Our target is Ribonuclease HI from Planococcaceae.

Here is its sequence: MIEVFVDAATAGSPKVSAVGVFIRGEGHSIKHKEFVGEMDNHVAEFTALIKGLEIAAELTSEMVSIKSDSKVVVDAFEKEFIKNTLYKPLLEEAMKISRTFTYCFIKWIPDSQNRAAHELAGTALRANRKE

And here is the starting binder, a nanobody, numbered straight along the chain: QVQLVESGGGSVQAGGSLRLSCVASGDTFNILFMGWFRQAPGKEREGVAALFTEDGKTYYADSVKGRFTVSLDNAKNTVYLQMNSLKPEDTALYYCAAFRLNRDRRLSSPSYLYWGQGTQVTVSA

Folding the sequences together gives this model.
């Protein structure tokens, strides 16, 4: 089983975001961070999910466990539904990738348990906000 | 960089039709979806319609289903919103949006949500 930790960091006016992904299991330990430009925190959280699923799909087709501290993302993924028309296409892309695995689970975790992904997102955000 | 320019707004009476256009220019590769949002005075911006670029799947807010149609002309990099059976409640500033997902690391542009400046639609009773 591969564990996929995802998080986003958002700051500024206008809002800019970065994403962090930490993947472990089956002999893997992968850290990914990426500045993703201007977007609000919810779009960024869905972007982090998509990036995490993309990386996991390169590593396995079997079992993936996603960890997120975003209730919006976790609820939408579990229900396979979100009302907001901006987030629907993002959710659909995440669901499309998730269906390539034999099993794909998501679990909400508190931010104190998501520090690796949080630090990755924060580092990428700070690097792009400073010169 | 993607620039979005909306056009086609205006004033119509209830029951009328309008067609909005949004021309995308710049680095339009890797756009995951394009869509339309609207904001009425005193209300939050809400999603109206969206279209996946890969397979053409469309999504609509319940309030516009059956009346509005989103479509894409790839040759012109233009997304359309055909608005029929317009109601006074459809009065709003309509925005085009495009979500770019950078899957190719050779491209320098980030994943990004782009917005147009908006076009006004006014529907009188």
């Amino acid at each position: 089983m591969i564990e996929v930790f995802v998080d986003a960091a958002t700051a500024g006016s206008p809002k800019v975001s970065a994403v962090g992904v930490f993947i472990r299991g089956e002999g893997h330990s992968i850290k990914h961070k990426e500045f993703v430009g201007e977007m609000d925190n919810h779009v960024a959280e869905f972007t982090a999910l998509i990036k995490g699923l993309e990386i996991a799909a390169e590593l396995t087709s079997e079992m993936v466990s996603i960890k997120s501290d975003s209730k919006v993302v976790v609820d939408a993924f579990e229900k396979e539904f979100i009302k907001n028309t901006l987030y629907k296409p993002l959710l659909e892309e995440a669901m499309k990738i998730s269906r390539t695995f034999t099993y794909c689970f998501i679990k909400w975790i508190p931010d104190s348990q998501n520090r690796a992904a949080h630090e990755l997102a924060g580092t990428a955000l700070r690097a792009n906000r400073k010169e | 960089q993607v620039q979005l320019v909306e056009s086609g707004g205006g004033s119509v009476q209830a029951g009328g039709s309008l067609r909005l256009s949004c021309v995308a220019s710049g680095d339009t590769f890797n756009i995951l979806f394009m869509g339309w949002f609207r904001q009425a005075p005193g209300k939050e911006r809400e999603g109206v319609a969206a279209l996946f670029t890969e397979d053409g799947k469309t999504y609509y807010a319940d309030s516009v289903k059956g009346r509005f149609t989103v479509s894409l002309d790839n040759a012109k990099n233009t997304v359309y919103l055909q608005m029929n059976s317009l109601k006074p409640e459809d009065t709003a500033l309509y925005y085009c949006a495009a979500f770019r997902l950078n899957r190719d690391r050779r491209l320098s542009s980030p994943s990004y949500l782009y917005w147009g400046q908006g076009t006004q639609v006014t529907v009188s009773a």

Every structure and outcome you will meet comes from a prediction model, not an experiment, so real binding may differ.

We begin with two swaps in the binder's CDR3 loop, Arg103 to Leu and Leu113 to Ile. Scoring places this variant far below the parent sequence, our best design so far. In the parent, Arg103 forms salt bridges with the target's Glu54 and Glu93, and Leu113 rests on the target's Met39. A leucine cannot pair with those acids, and the model no longer places the binder reliably. With both swaps present, though, we cannot assign the blame.

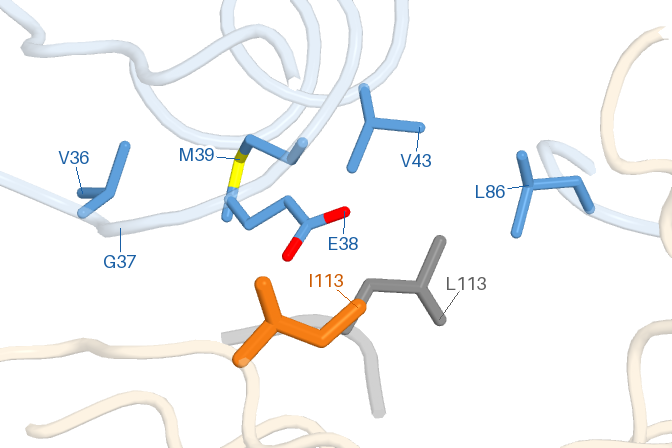
Leu113 to Ile near the target's Val36, Met39 and Val43, with the old side chain in gray, the new one in orange and target residues in blue. The close-ups each come from a single predicted structure, whose polar contacts are dashed; the text follows the consensus of the predictions, so the two can differ.

Now take Leu113 to Ile by itself. With this swap, the binder is predicted to hold the target far more loosely. Again there is no trustworthy structure, so this change alone is enough to do the damage. Isoleucine has the same atoms as leucine but branches right beside the backbone, and that shape may sit poorly by the target's Met39.

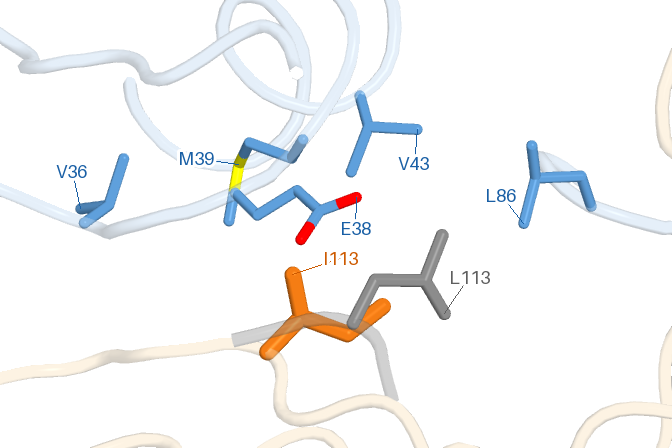
Leu113 to Ile beside the target's Val36, Glu38 and Met39.

Over in CDR1, we swap Phe33 to Arg. If the binder takes this on, its engagement will likely be severely impaired. The phenylalanine lies against the target's Leu86, Pro89 and Leu90, a hydrophobic patch where a loop runs into a helix. With arginine, the model finds no convincing complex. Presumably the patch offers a charged group nothing in return for the water it must shed.

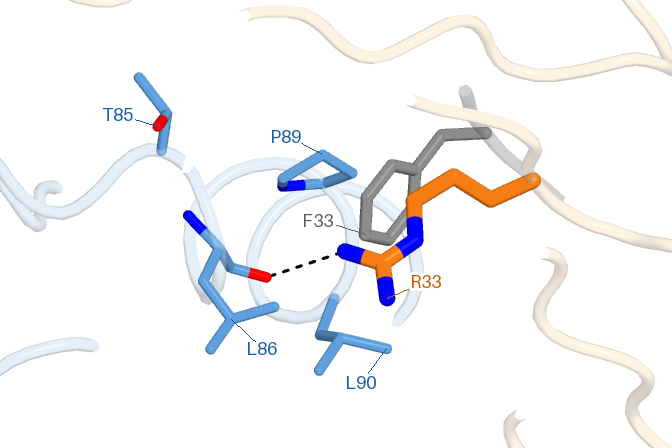
Phe33 to Arg facing the target's Leu86, Pro89 and Leu90.

The next round pairs Leu32 to Tyr, in CDR1, with Leu113 to Phe. This likely makes a much looser binder than the parent. The binder's Leu32 touches the target's Glu93, and its Leu113 touches Met39. Either ring might be too bulky for its place, but the variant's pose is too uncertain to tell us which.

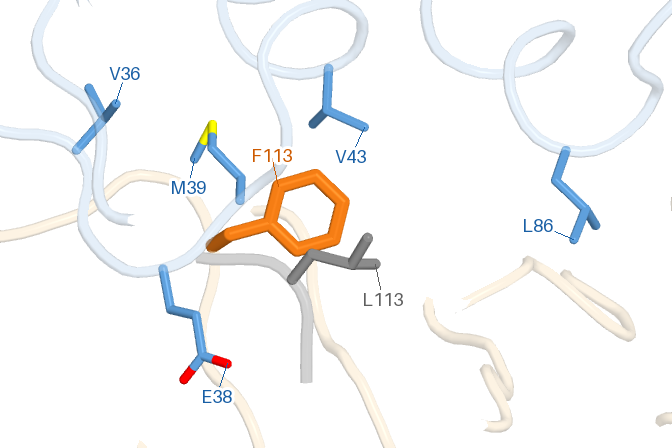
Leu113 to Phe near the target's Val36, Met39 and Val43.

Back in CDR3, we try Ser111 to Thr. Under this swap, predicted binding is better. The serine only grazes the target's Glu34, Val36 and Lys51. Threonine hydrogen bonds to Lys51, packs against it, and makes a backbone hydrogen bond to Glu34 on a target strand. Nearby, the binder's Leu113 gains a backbone-to-backbone bond with the target's Val36, and its Leu101 picks up the target's Glu93. The extra methyl may steady this stretch of loop while keeping a hydroxyl available. This variant becomes the parent sequence.

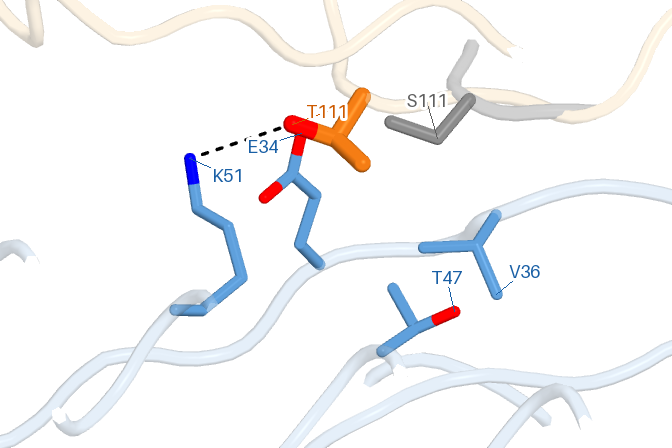
Ser111 to Thr among the target's Glu34, Val36, Thr47 and Lys51.

Staying in that loop, we swap Phe99 to Leu. The model ranks this far below the new parent. The ring packs on Thr47 and Leu90, both in target helices, and without it the binder has no dependable placement. Leucine is still hydrophobic, so I would infer that the position needs the reach or flat face of a ring. We keep the phenylalanine.

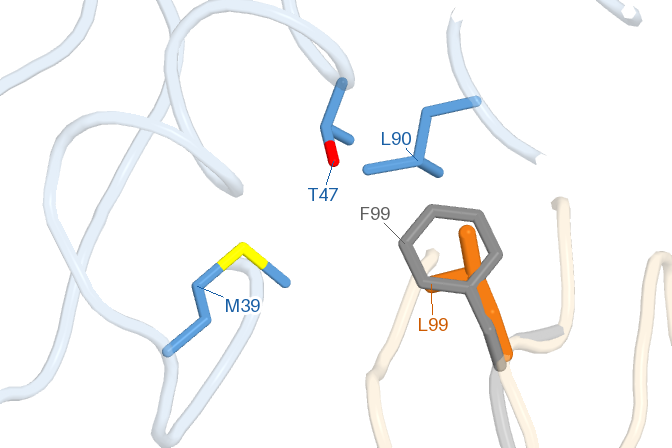
Phe99 to Leu near the target's Met39, Thr47 and Leu90.

What about Leu113 to Ile, now that Thr111 is present? Once it is adopted, the modelled binder holds the target more loosely. This time we have a structure to read. Isoleucine still touches the target's Met39, but the backbone bond to Val36 is gone, and a new contact from the binder's Phe52 to the target's Glu93 does not make up the difference. Perhaps the early branch keeps the main chain from settling against the strand.

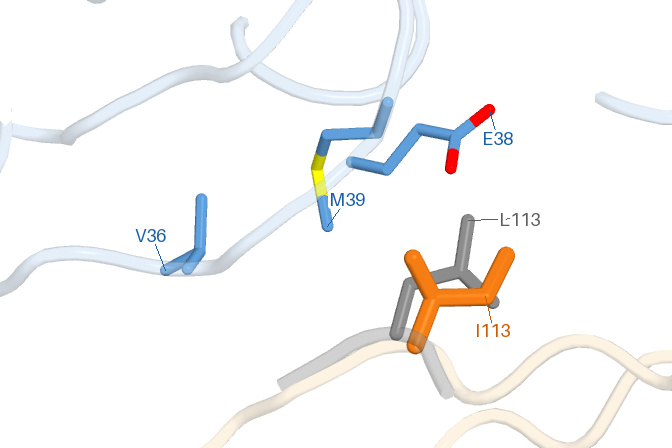
Leu113 to Ile alongside the target's Val36, Glu38 and Met39.

At the same position, we try Leu113 to Met. If the binder takes this on, its engagement will likely be preserved. Methionine does the reverse of isoleucine: it keeps the backbone bond to the target's Val36 and gives up the packing on Met39. That suggests room for the main chain matters more here than that side-chain contact. With nothing gained, leucine stays.

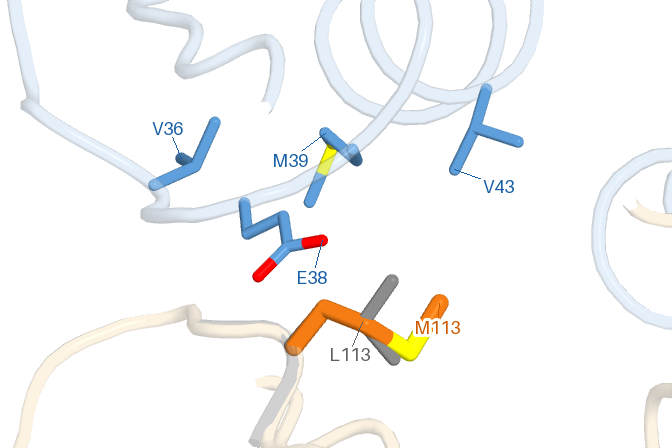
Leu113 to Met near the target's Val36, Met39 and Val43.

Next comes Arg103 to Glu. This likely makes the binder far looser than its parent. The arginine pairs with the target's Glu54 and Glu93, and we have put a negative charge in its place. The model cannot settle on a complex, which fits repulsion replacing attraction.

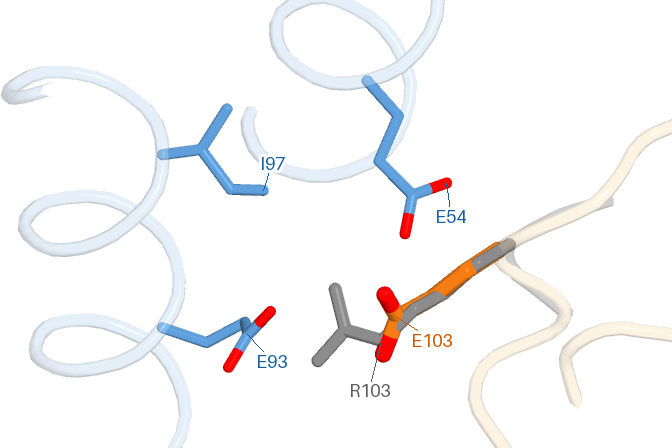
Arg103 to Glu near the target's Glu54, Glu93 and Ile97.

Now we swap Thr111 to Val. Under this change, computed binding is much worse. Valine has nearly the same shape, with a methyl where the hydroxyl was. It keeps the backbone bond to the target's Glu34 and packs on Thr47 and Lys51, but cannot hydrogen bond to Lys51. Elsewhere, the binder's Arg103 loses its salt bridge to the target's Glu54, while its Arg105 comes to rest on the target's Glu58. Taken with serine, this suggests the position needs both the hydroxyl and the methyl.

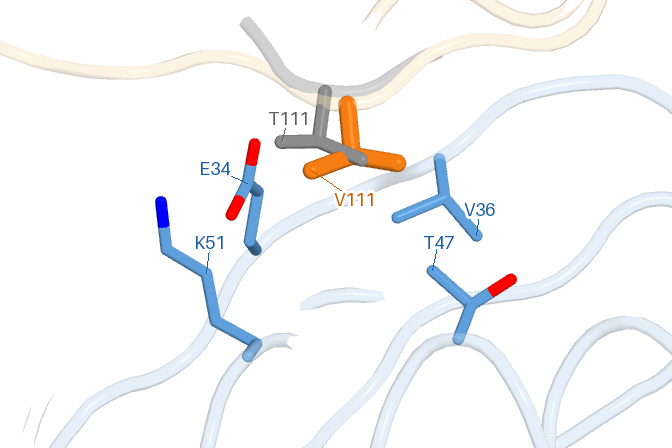
Thr111 to Val among the target's Glu34, Val36, Thr47 and Lys51.

We move to CDR2 for Phe52 to Leu. Scoring puts its predicted binding above the parent's. The ring touches the target's Pro89, while leucine touches both Pro89 and Glu92, so the smaller side chain may fit this helix more comfortably. Meanwhile the binder's Arg105 gains the target's His32, its Leu101 leaves the target's Glu54 and Glu93, and its Thr111 stops packing on Lys51. That mixed picture only partly explains the gain. We carry Leu52 forward with Thr111.

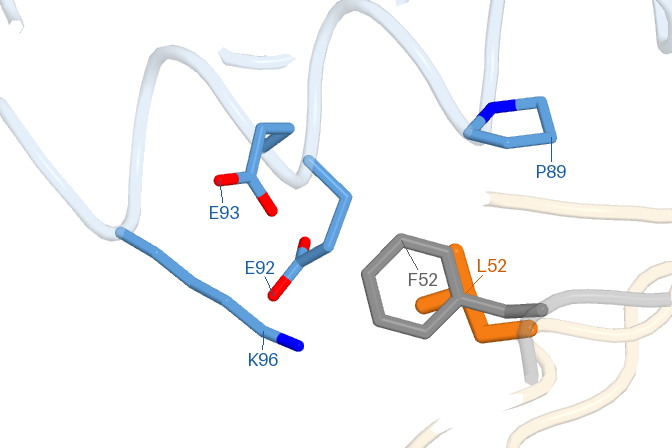
Phe52 to Leu by the target's Pro89, Glu92, Glu93 and Lys96.

The following round is Phe99 to Tyr. With it, the binder is expected to hold the target about as before. In this parent the phenylalanine packs on the target's Leu90. Tyrosine keeps that contact, and both packs on and hydrogen bonds to Thr47. The binder's Leu101 regains the target's Glu93, but Arg105 and Thr111 lose their packing on the target's His32 and Val36. The gains and losses may simply cancel, and the parent is unchanged.

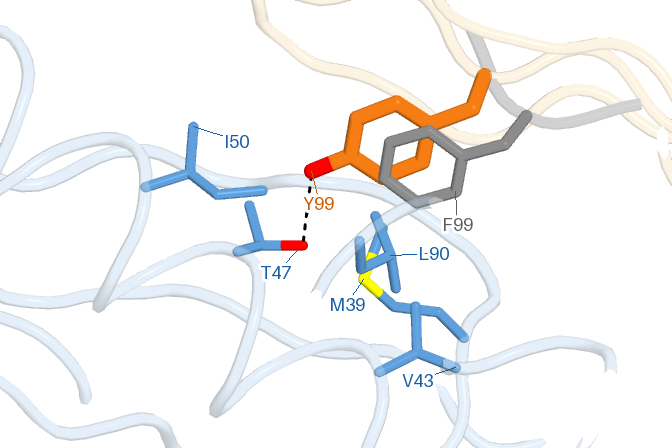
Tyr in place of Phe99, near the target's Thr47, Ile50 and Leu90.

Now two CDR3 swaps together, Leu107 to Ser and Tyr112 to Lys. If the binder takes on both, its engagement will likely be enhanced. Neither residue at 107 makes lasting contact with the target. Tyr112 lies on the target's Gly37, whereas lysine merely brushes Val36 and Met39. The binder's Thr111 recovers its packing on the target's Lys51, and its Arg105 leaves His32. These contacts do little to explain the improvement, and we cannot credit either swap separately. Both join the parent sequence.

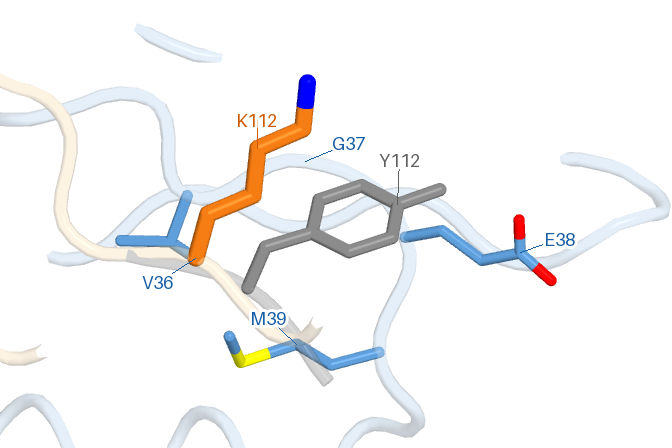
Tyr112 to Lys beside the target's Val36, Gly37, Glu38 and Met39.

On that parent we combine Phe99 to Tyr with Ser109 to Arg, also in CDR3. The pair likely makes the binder neither tighter nor looser. Tyrosine again holds the target's Leu90, and trades packing on Thr47 for a hydrogen bond to it, while the binder's Leu113 slips off the target's Met39. Position 109 has no steady partner as serine or as arginine. We keep neither swap.

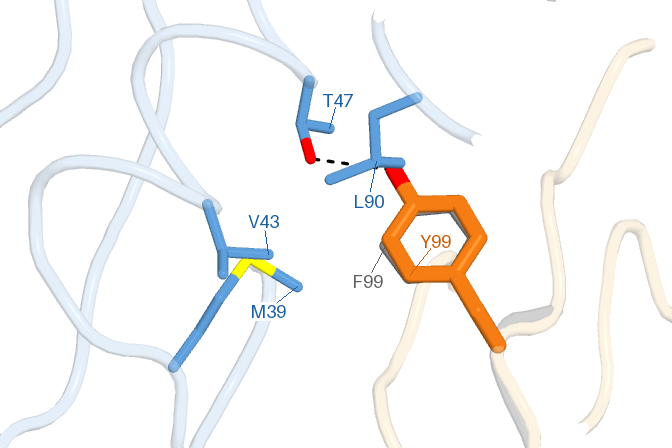
Phe99 to Tyr near the target's Val43, Thr47 and Leu90.

Next we try Phe99 to Val with Lys112 to Val. Under these swaps, predicted binding is far worse. We give up the ring on the target's Thr47 and Leu90, along with a lysine that hardly meets the target, and no reliable complex emerges. After leucine at 99, the missing ring is the natural suspect, but this round cannot clear the valine at 112.

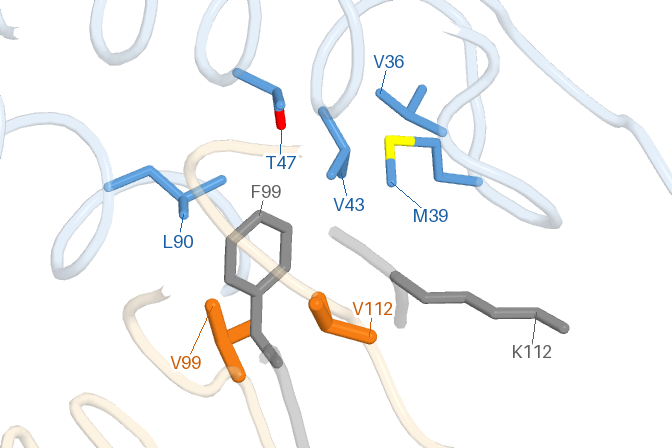
Phe99 to Val and Lys112 to Val, with the target's Val36, Met39, Thr47 and Leu90.

Then we pair Ser109 to Arg with Lys112 to Gln. The model ranks this roughly level with the parent. Arg109 again finds no lasting partner, and glutamine settles on the target's Gly37, where lysine only skims Val36 and Met39. So a positive charge at 112 seems dispensable, at least with Arg109 present. The parent stands.

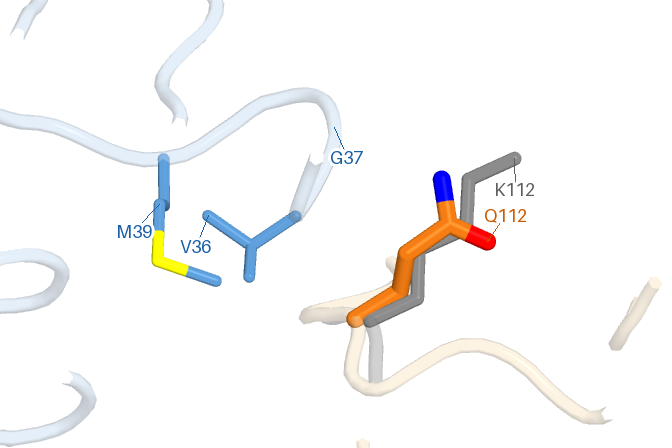
Lys112 to Gln beside the target's Val36, Gly37 and Met39.

Now Phe99 to Tyr alone, on this same parent. Once it is adopted, the binder is predicted to bind much as before. Tyrosine keeps the target's Leu90 and hydrogen bonds to Thr47 instead of packing on it. The binder's Thr111 loses its packing on the target's Val36 and Lys51, and its Leu113 loses Met39. The hydroxyl finds a partner, then, but seemingly at a cost to the rest of the loop, and phenylalanine stays.

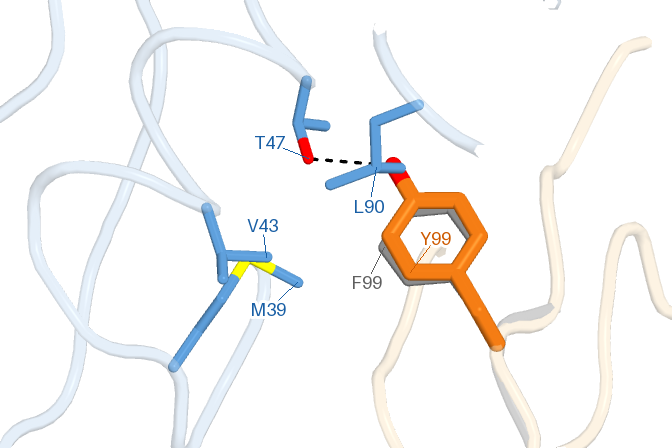
Phe99 to Tyr among the target's Met39, Val43, Thr47 and Leu90.

That leaves our best design, which carries Phe52 to Leu, Leu107 to Ser, Ser111 to Thr and Tyr112 to Lys. It is predicted to bind far better than the starting nanobody, with a confidently modelled interface.

Here is its sequence: QVQLVESGGGSVQAGGSLRLSCVASGDTFNILFMGWFRQAPGKEREGVAALLTEDGKTYYADSVKGRFTVSLDNAKNTVYLQMNSLKPEDTALYYCAAFRLNRDRRSSSPTKLYWGQGTQVTVSA

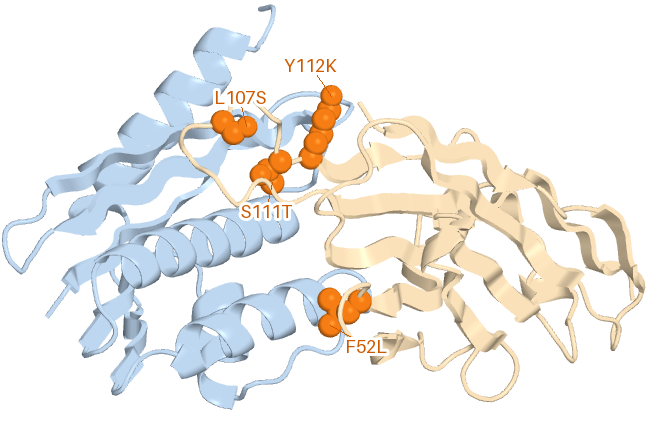
The whole final complex, with the target in pale blue, the binder in pale orange and the changed side chains as orange spheres.

So what does this target want? The predictions favor hydrophobic cover for its Leu86, Pro89 and Leu90, supplied by the binder's Phe33, Phe37, Leu52, Tyr59 and Phe99. At 99 they call for a ring, phenylalanine or tyrosine, while at 52 they prefer leucine to phenylalanine.

They also favor positive charge facing the acidic helices, with the binder's Arg103 meeting the target's Glu54 and Glu93. In the final model, the binder's Arg105 and Lys57 pair with the target's Glu58 and Glu92, and its Asp55 with the target's Lys96, though no swap tests those positions.

Along the target's strand, they favor threonine at binder position 111, bonding to the target's Glu34 and Lys51, and leucine or methionine at 113. Polar residues at 107, 109 and 112 appear to be accommodated. What they warn against is arginine at 33, an acid at 103, a smaller aliphatic side chain at 99, valine at 111 and isoleucine at 113.